# A helical minibinder at the surface of RsfS

Our starting design was a 72-residue minibinder that laid two helices against the bacterial ribosomal silencing factor RsfS.

The target sequence: MTSIEKASVCYNCALSKKAVDPVTFDLKGISDVTDVFIILGGTSTRHVQTIASAIEDVLRMAGEKNYHVEGYQNAYWVLIDAGDVVIHVFSEEARRYYDLERHWPDARKIEFDPPAAVEAT

The starting binder: SKEEEEEEKEEIIEGIKFLLEMLKDAAKEFKEKFEEEEEEGGEEELKKELSSFLQRAKTFLFIIIPMLKSLL

Folding the sequences together gives this model.
Amino acid sequence: MTSIEKASVCYNCALSKKAVDPVTFDLKGISDVTDVFIILGGTSTRHVQTIASAIEDVLRMAGEKNYHVEGYQNAYWVLIDAGDVVIHVFSEEARRYYDLERHWPDARKIEFDPPAAVEAT
Amino acid sequence: SKEEEEEEKEEIIEGIKFLLEMLKDAAKEFKEKFEEEEEEGGEEELKKELSSFLQRAKTFLFIIIPMLKSLL
């Protein structure tokens, strides 16, 4: 998978779990460490964990073996490092408090196309 | 105000501390795996574990450094 394809899969997975206010930053040209940041919110400890676990599952099913999850247990700020894509899942409190997004003012935001199979309802 | 600036700096510092705890946990995990592989594993497995840890450390530093610069 390309970095954009991996980011799209993770982003759509997060949407399917009703992640709050997803934002995706293009870091190509700003970093040689990773290509994409995805920043997500959850409304509770369980919601944050559900989002993070679902993303981990979709990465595994896509054949990605080299990812690491940090902070899952307390679910205040969960970091999923998939190499060329890094996903942050914040509790509402942590997202407001740290305001991580402000530290990349020059990063371009990525817009993903909606999935073709949007809803079964 | 000076009070608002101190609060913003405190928020940044606490975020850095939180990330450093994550990095410390990753380093502990690596140390445990390194010791296991040194006894049973070959050179190739040790290289894989080191490479994995270095990538995680690069990610943490990439996040932390802009936050540190905001304090300066």

Nothing here was measured; every structure and every effect on binding was computed.

On the binder's first helix, Phe18, Leu19 and Met22 gathered around target Trp77, while Glu11 and Glu14 rested against target Tyr97. On the second, Arg56 formed a salt bridge with target Glu70, Thr59 hydrogen-bonded to target Asp81, and the stretch from Phe62 to Ser70 covered target Phe37, His103 and Trp104. We will compare each mutant of the binder with the best design up to that point, which I'll call the reference.

## Around target Val33 and Tyr97

The binder with Phe62→Ser was a stronger predicted hit than the starting design. The phenyl ring had touched target Leu27, Ser31, Val33, Phe37 and Trp104. Serine kept only Val33, while binder Met67 gained contact with target Leu100. Perhaps losing the bulky ring let the helix settle better. This mutant became the reference.

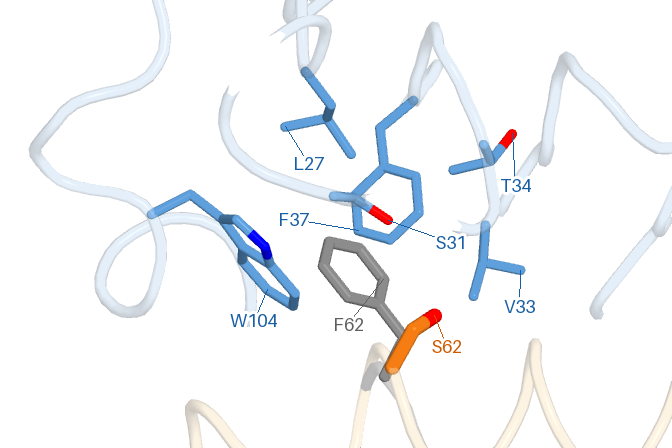
Phe62→Ser, with the old side chain gray, the new one orange, and target Leu27, Ser31, Val33, Thr34, Phe37 and Trp104 blue. These views use one predicted model apiece and draw its polar contacts as dashes; the text counts only contacts that most of the models share.

For Glu8→Ile with Glu11→Arg, the prediction was a gain of affinity. Position 8 only grazed target Arg102 either way. Position 11 stayed against target Tyr97 but gave up a salt bridge to Arg102, so the contacts offered no clear explanation. Both changes were carried forward.

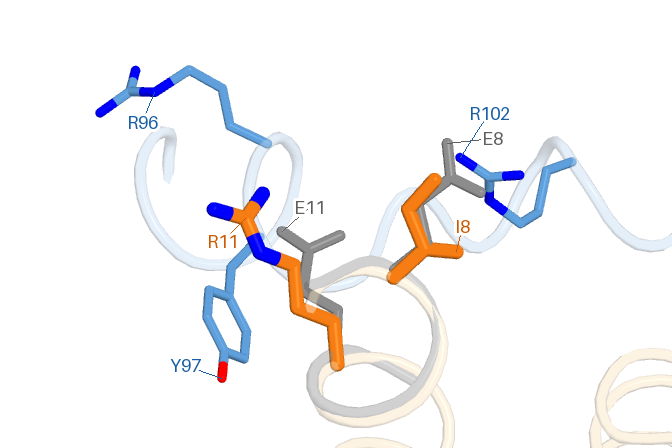
Glu8→Ile and Glu11→Arg beside target Arg96, Tyr97 and Arg102.

## From target Asp81 to His103

Thr59→Leu with Ser70→Thr was predicted to reduce affinity. Leucine reached target Val33, Leu79 and Val86 but could not hydrogen-bond to Asp81, whereas Thr70 kept the bond to target His103. Covering a carboxylate while removing its partner may have cost something, though the changes were not separated. The reference stood.

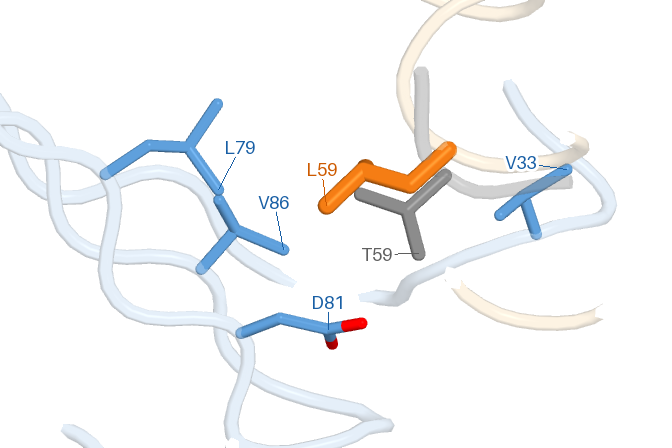
Thr59→Leu among target Val33, Leu79, Asp81 and Val86.

With Ala26→Val and Pro66→Gln, modelled affinity probably rose above the reference. Valine leaned on target Glu70, which alanine had hardly reached. Glutamine kept proline's contact with target Trp104 and added packing and a backbone hydrogen bond at target His103, a bond proline cannot donate. Binder Phe60 also met target Leu79. Either change could have helped, and both were kept.

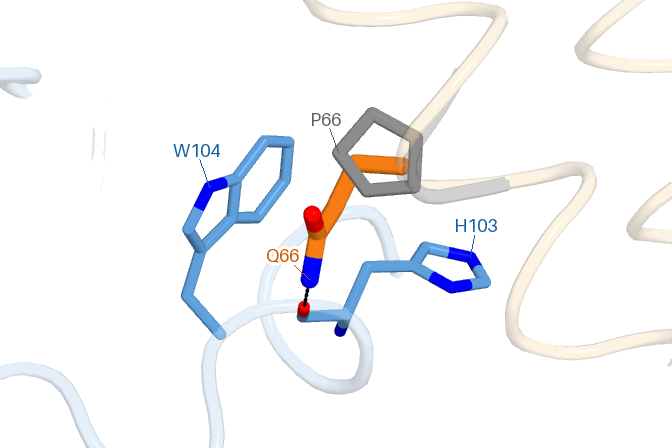
Pro66→Gln beside target His103 and Trp104.

The sequence containing Ile8→Val and Ser70→Tyr was computed to bind about as tightly as the reference. Position 8 still only brushed target Arg102. Tyrosine lay against target Arg102 and His103, exchanging serine's hydrogen bond to the histidine for one to the arginine, apparently an even trade. Neither change was retained.

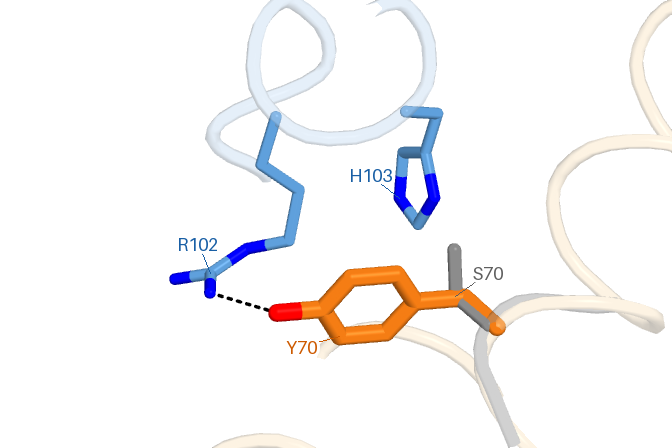
Ser70→Tyr beside target Arg102 and His103.

## Around target Trp77 and Phe37

Modelling Gly15→Arg with Met67→Tyr suggested far poorer binding. Gly15 had sat just within reach of target Trp77 and Tyr98, and Met67 against target His103. The mutant could not be placed reliably, so crowding by the larger side chains is only a guess. Both were discarded.

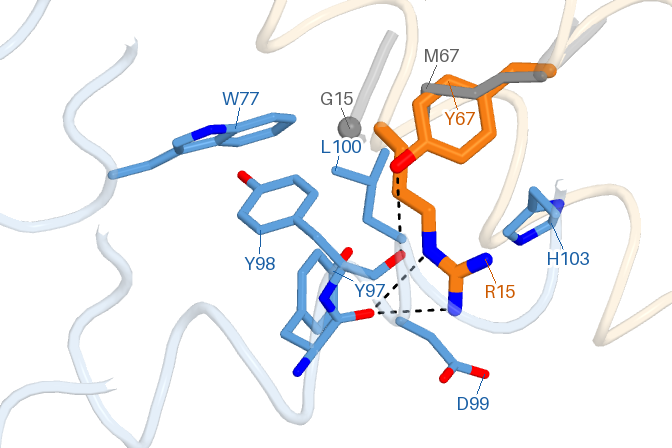
Gly15→Arg and Met67→Tyr with target Trp77, Tyr97, Tyr98, Asp99, Leu100 and His103.

The binder with Arg11→Asp and Ile63→Leu was a far weaker predicted hit. Arg11 had rested on target Tyr97 and Ile63 on target Phe37, but no trustworthy pose emerged for their replacements. The charge reversal, the shifted branching or both could have been responsible, and the reference stayed.

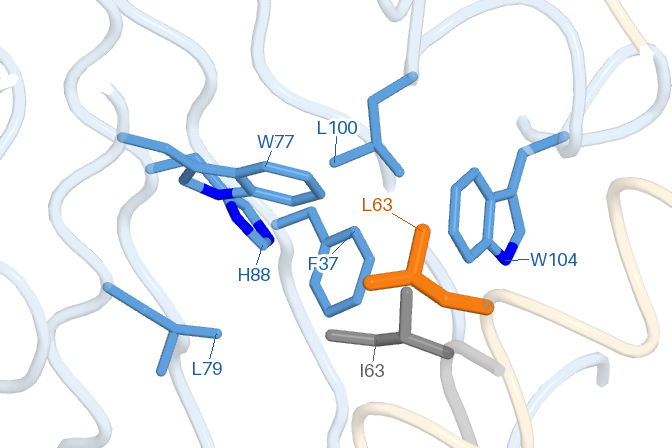
Ile63→Leu, laid onto the earlier design's pose, among target Phe37, Trp77, Leu79, His88, Leu100 and Trp104.

For Leu19→Ala with Val26→Tyr, the prediction was a large loss of affinity. Alanine scarcely reached target Trp77, which leucine had covered. Tyrosine met target His68 in place of Glu70, and binder Arg56 lost its salt bridge to Glu70 while coming against target Asp81. Lost hydrophobic packing and the broken ion pair were both plausible costs. The mutant was dropped.

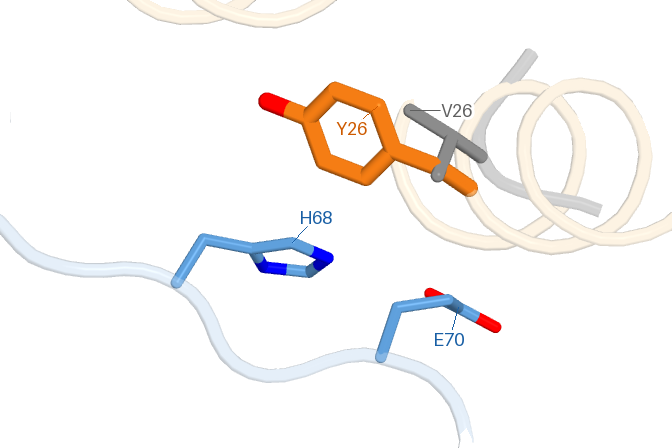
Val26→Tyr beside target His68 and Glu70.

Glu14→Met with Leu19→Ala was predicted to reduce affinity sharply. The original residues had touched target Tyr97 and Trp77 respectively; the mutant's placement was uncertain. This second setback involving Ala19 suggested that the tryptophan needed a substantial nonpolar partner, although that change was never made alone. Neither change was kept.

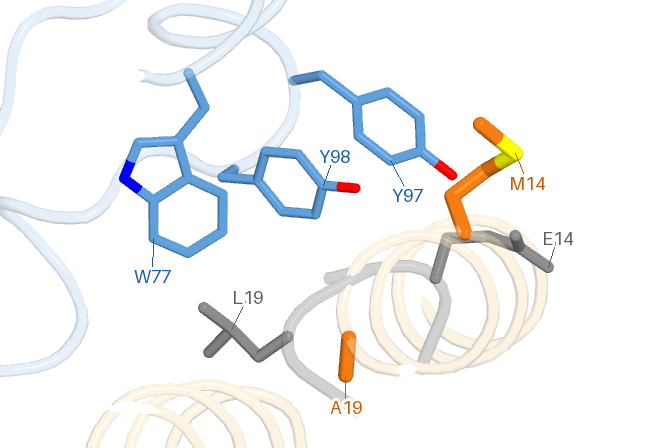
Glu14→Met and Leu19→Ala near target Trp77, Tyr97 and Tyr98.

## Along target Tyr97 and Arg102

With Glu14→Asp and Gln66→Gly, computed affinity probably sank far below the reference. Aspartate added a hydrogen bond to target Tyr97. Glycine, however, lost the bond to target His103's backbone and most contact with His103 and Trp104, and it tends to loosen helices. Binder Ser70 moved against His103, while binder Phe60 left target Leu79. Glycine seemed the likelier cause, and the pair was set aside.

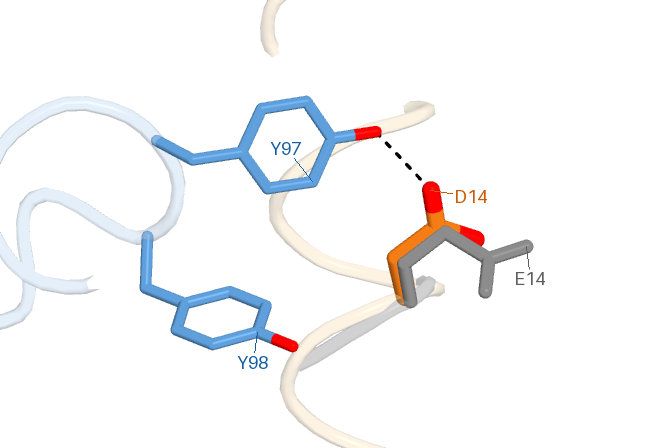
Glu14→Asp beside target Tyr97 and Tyr98.

The sequence containing Ile8→Tyr was predicted to bind with essentially unchanged tightness. The ring lay against target Arg102, which isoleucine had only skimmed, but extra contact at this edge apparently mattered little. Ile8 stayed.

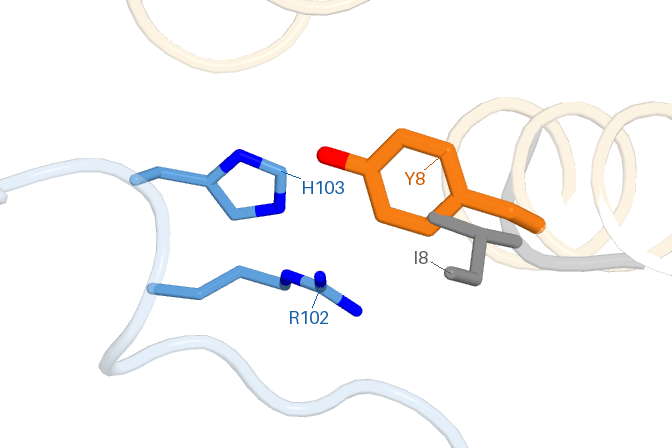
Ile8→Tyr beside target Arg102 and His103.

The calculation for Arg11→Tyr suggested much poorer binding. Arginine had lain against target Tyr97, and with tyrosine the binder found no dependable pose. A rigid, neutral ring apparently could not replace the long, charged side chain, so Arg11 remained.

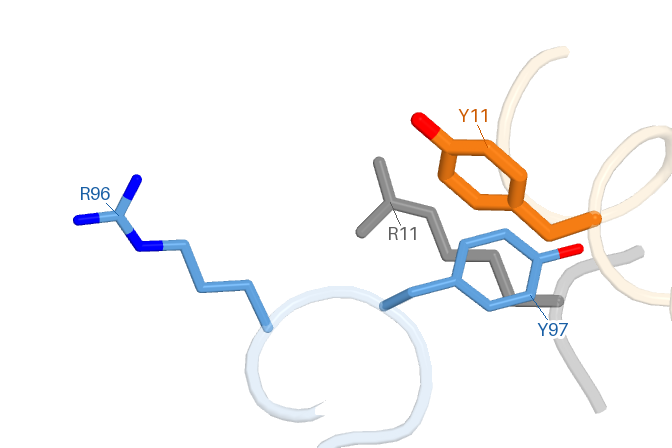
Arg11→Tyr near target Arg96 and Tyr97.

The binder with Arg11→Leu was a much weaker predicted hit than the reference. Its pose was also unresolved, and it was discarded. Nonpolar bulk alone seemed insufficient beside target Tyr97, where arginine's flat, positive end may have suited the aromatic ring.

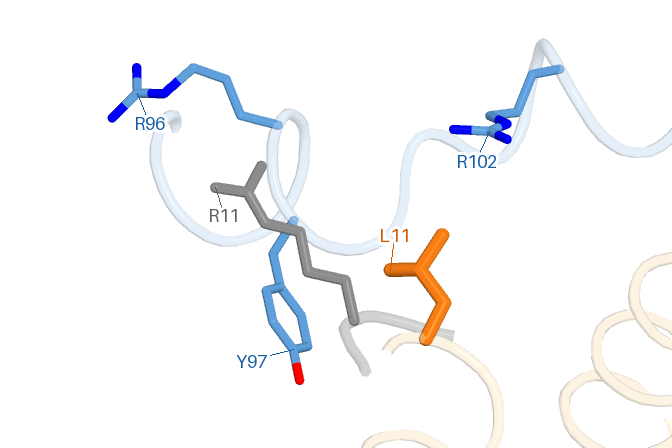
Arg11→Leu near target Arg96, Tyr97 and Arg102.

For Arg11→Glu with Ile12→Val, the expected outcome was a steep loss of affinity. The reference residues had contacted target Tyr97 and His103 respectively, and the mutant could not be positioned with confidence. Yet the starting design had docked with Glu11, so arginine was no absolute requirement. The shorter Val12 or the intervening changes may have mattered. The reference held.

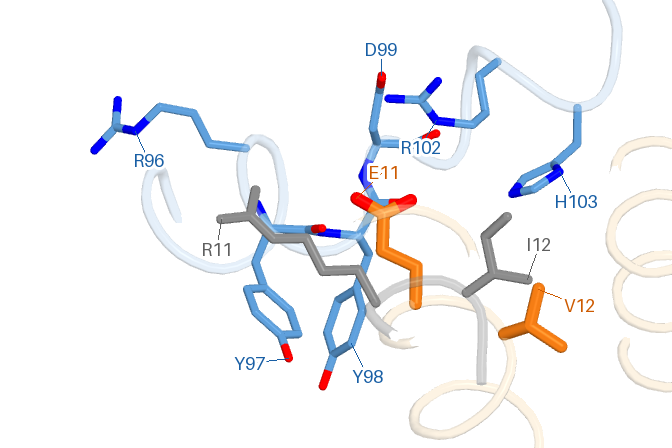
Arg11→Glu and Ile12→Val, laid onto the earlier design's pose, near target Arg96, Tyr97, Tyr98, Asp99, Arg102 and His103.

Glu14→Asp with Phe18→Met was predicted to enhance affinity. Aspartate again hydrogen-bonded to target Tyr97. Methionine let go of target Tyr76 but stayed against Trp77 and Tyr98, while binder Asp25 came near the similarly charged target Glu70. The new bond, a more flexible fit between the rings, or both may have outweighed that repulsion. Both changes entered the reference.

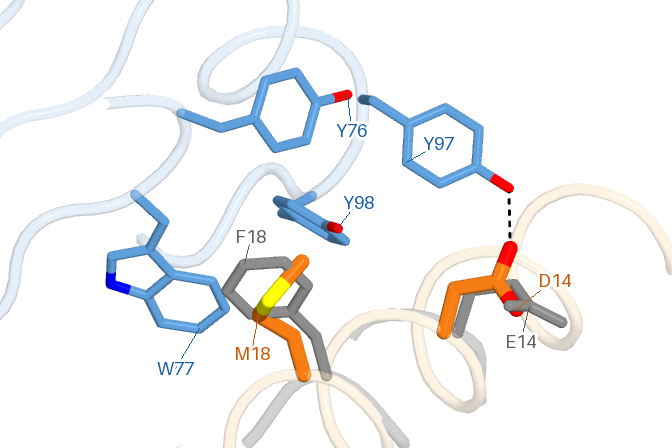
Glu14→Asp and Phe18→Met with target Tyr76, Trp77, Tyr97 and Tyr98.

## The surface under the second helix

With Glu10→Lys and Thr59→Leu, predicted affinity probably stayed level with the reference. Lysine hydrogen-bonded to target Tyr97, which glutamate had hardly touched. Leucine traded the bond to target Asp81 for contact with target Val33 and Val86, and binder Lys58 slipped off Val33. Gains and losses may have cancelled, and neither change was adopted.

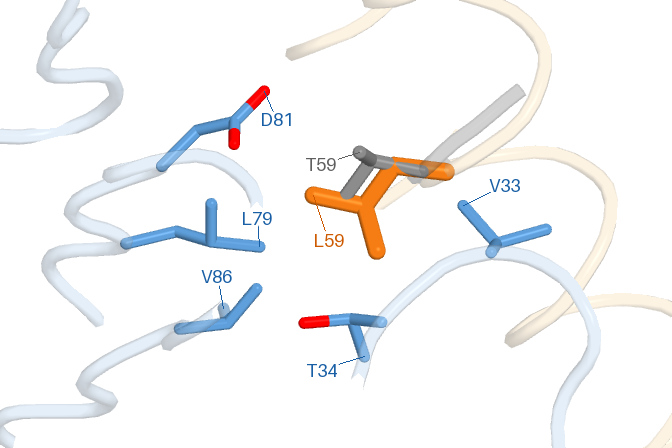
Thr59→Leu among target Val33, Thr34, Leu79, Asp81 and Val86.

The sequence containing Glu38→Val and Ser70→Thr bound, in the model, about as tightly as the reference. Position 38 had no consistent target contact in either form. Threonine's hydroxyl preserved the hydrogen bond to target His103, and its added packing there brought no evident benefit. The reference was unchanged.

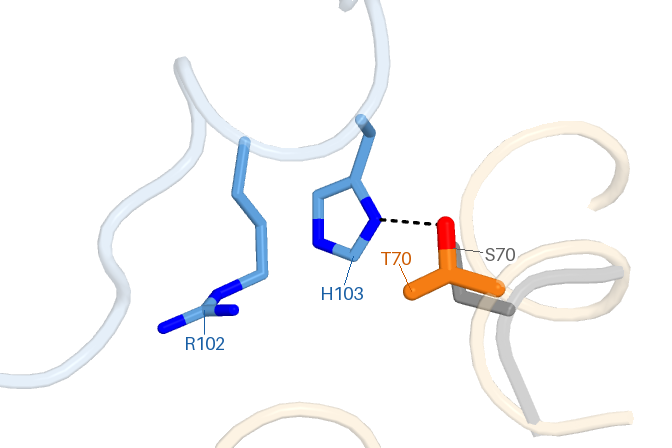
Ser70→Thr beside target Arg102 and His103.

Modelling Glu29→Pro with Ile63→Val suggested poorer binding. Proline removed a negative charge near target Glu70, valine touched target Trp104 as well as Phe37, and binder Thr59 reached target Val86. Those contacts did not explain the loss. Proline may have strained the first helix, or valine filled its space less well. Both were left behind.

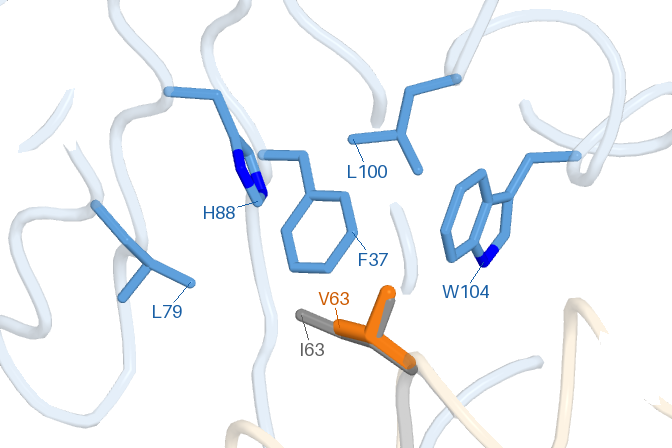
Ile63→Val among target Phe37, Leu79, His88, Leu100 and Trp104.

## The whole interface

The best design carried Glu8→Ile, Glu11→Arg, Glu14→Asp, Phe18→Met, Ala26→Val, Phe62→Ser and Pro66→Gln. It was predicted to bind far better than the start, with a confidently modelled interface.

Its sequence: SKEEEEEIKERIIDGIKMLLEMLKDVAKEFKEKFEEEEEEGGEEELKKELSSFLQRAKTFLSIIIQMLKSLL

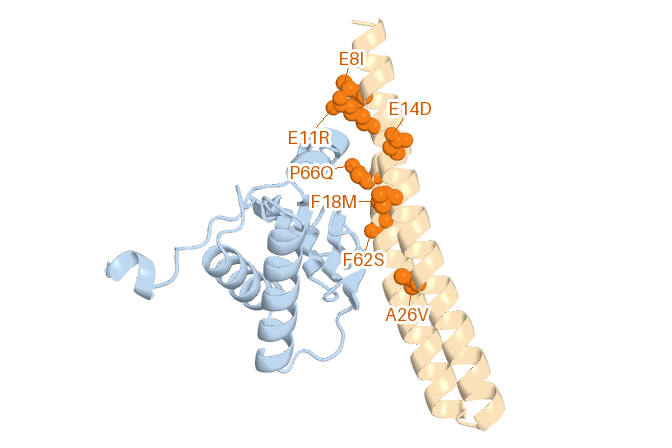
The final complex, with the target pale blue, the binder pale orange and the side chains that differ from the start as orange spheres.

So what did RsfS want from a binder? On the first helix, the predictions favored Arg11 and a hydrogen-bonding Asp14 against target Tyr97, nonpolar Met18, Leu19 and Met22 around target Trp77, and a compact Val26. On the second, they favored designs retaining Arg56's salt bridge to target Glu70 and Thr59's bond to target Asp81, with a small Ser62, a hydrophobic Ile63 on target Phe37, and Gln66 reaching target His103's backbone. Binder positions 8 and 70 appeared more forgiving.

The predictions argued against tyrosine or leucine at position 11 and against the bulky phenylalanine at 62. With less certainty, because the changes came in pairs, they also disfavored an acidic residue at 11, alanine at 19, large replacements at 15, 26 or 67, reshaping Ile63, and putting proline at 29 or glycine at 66.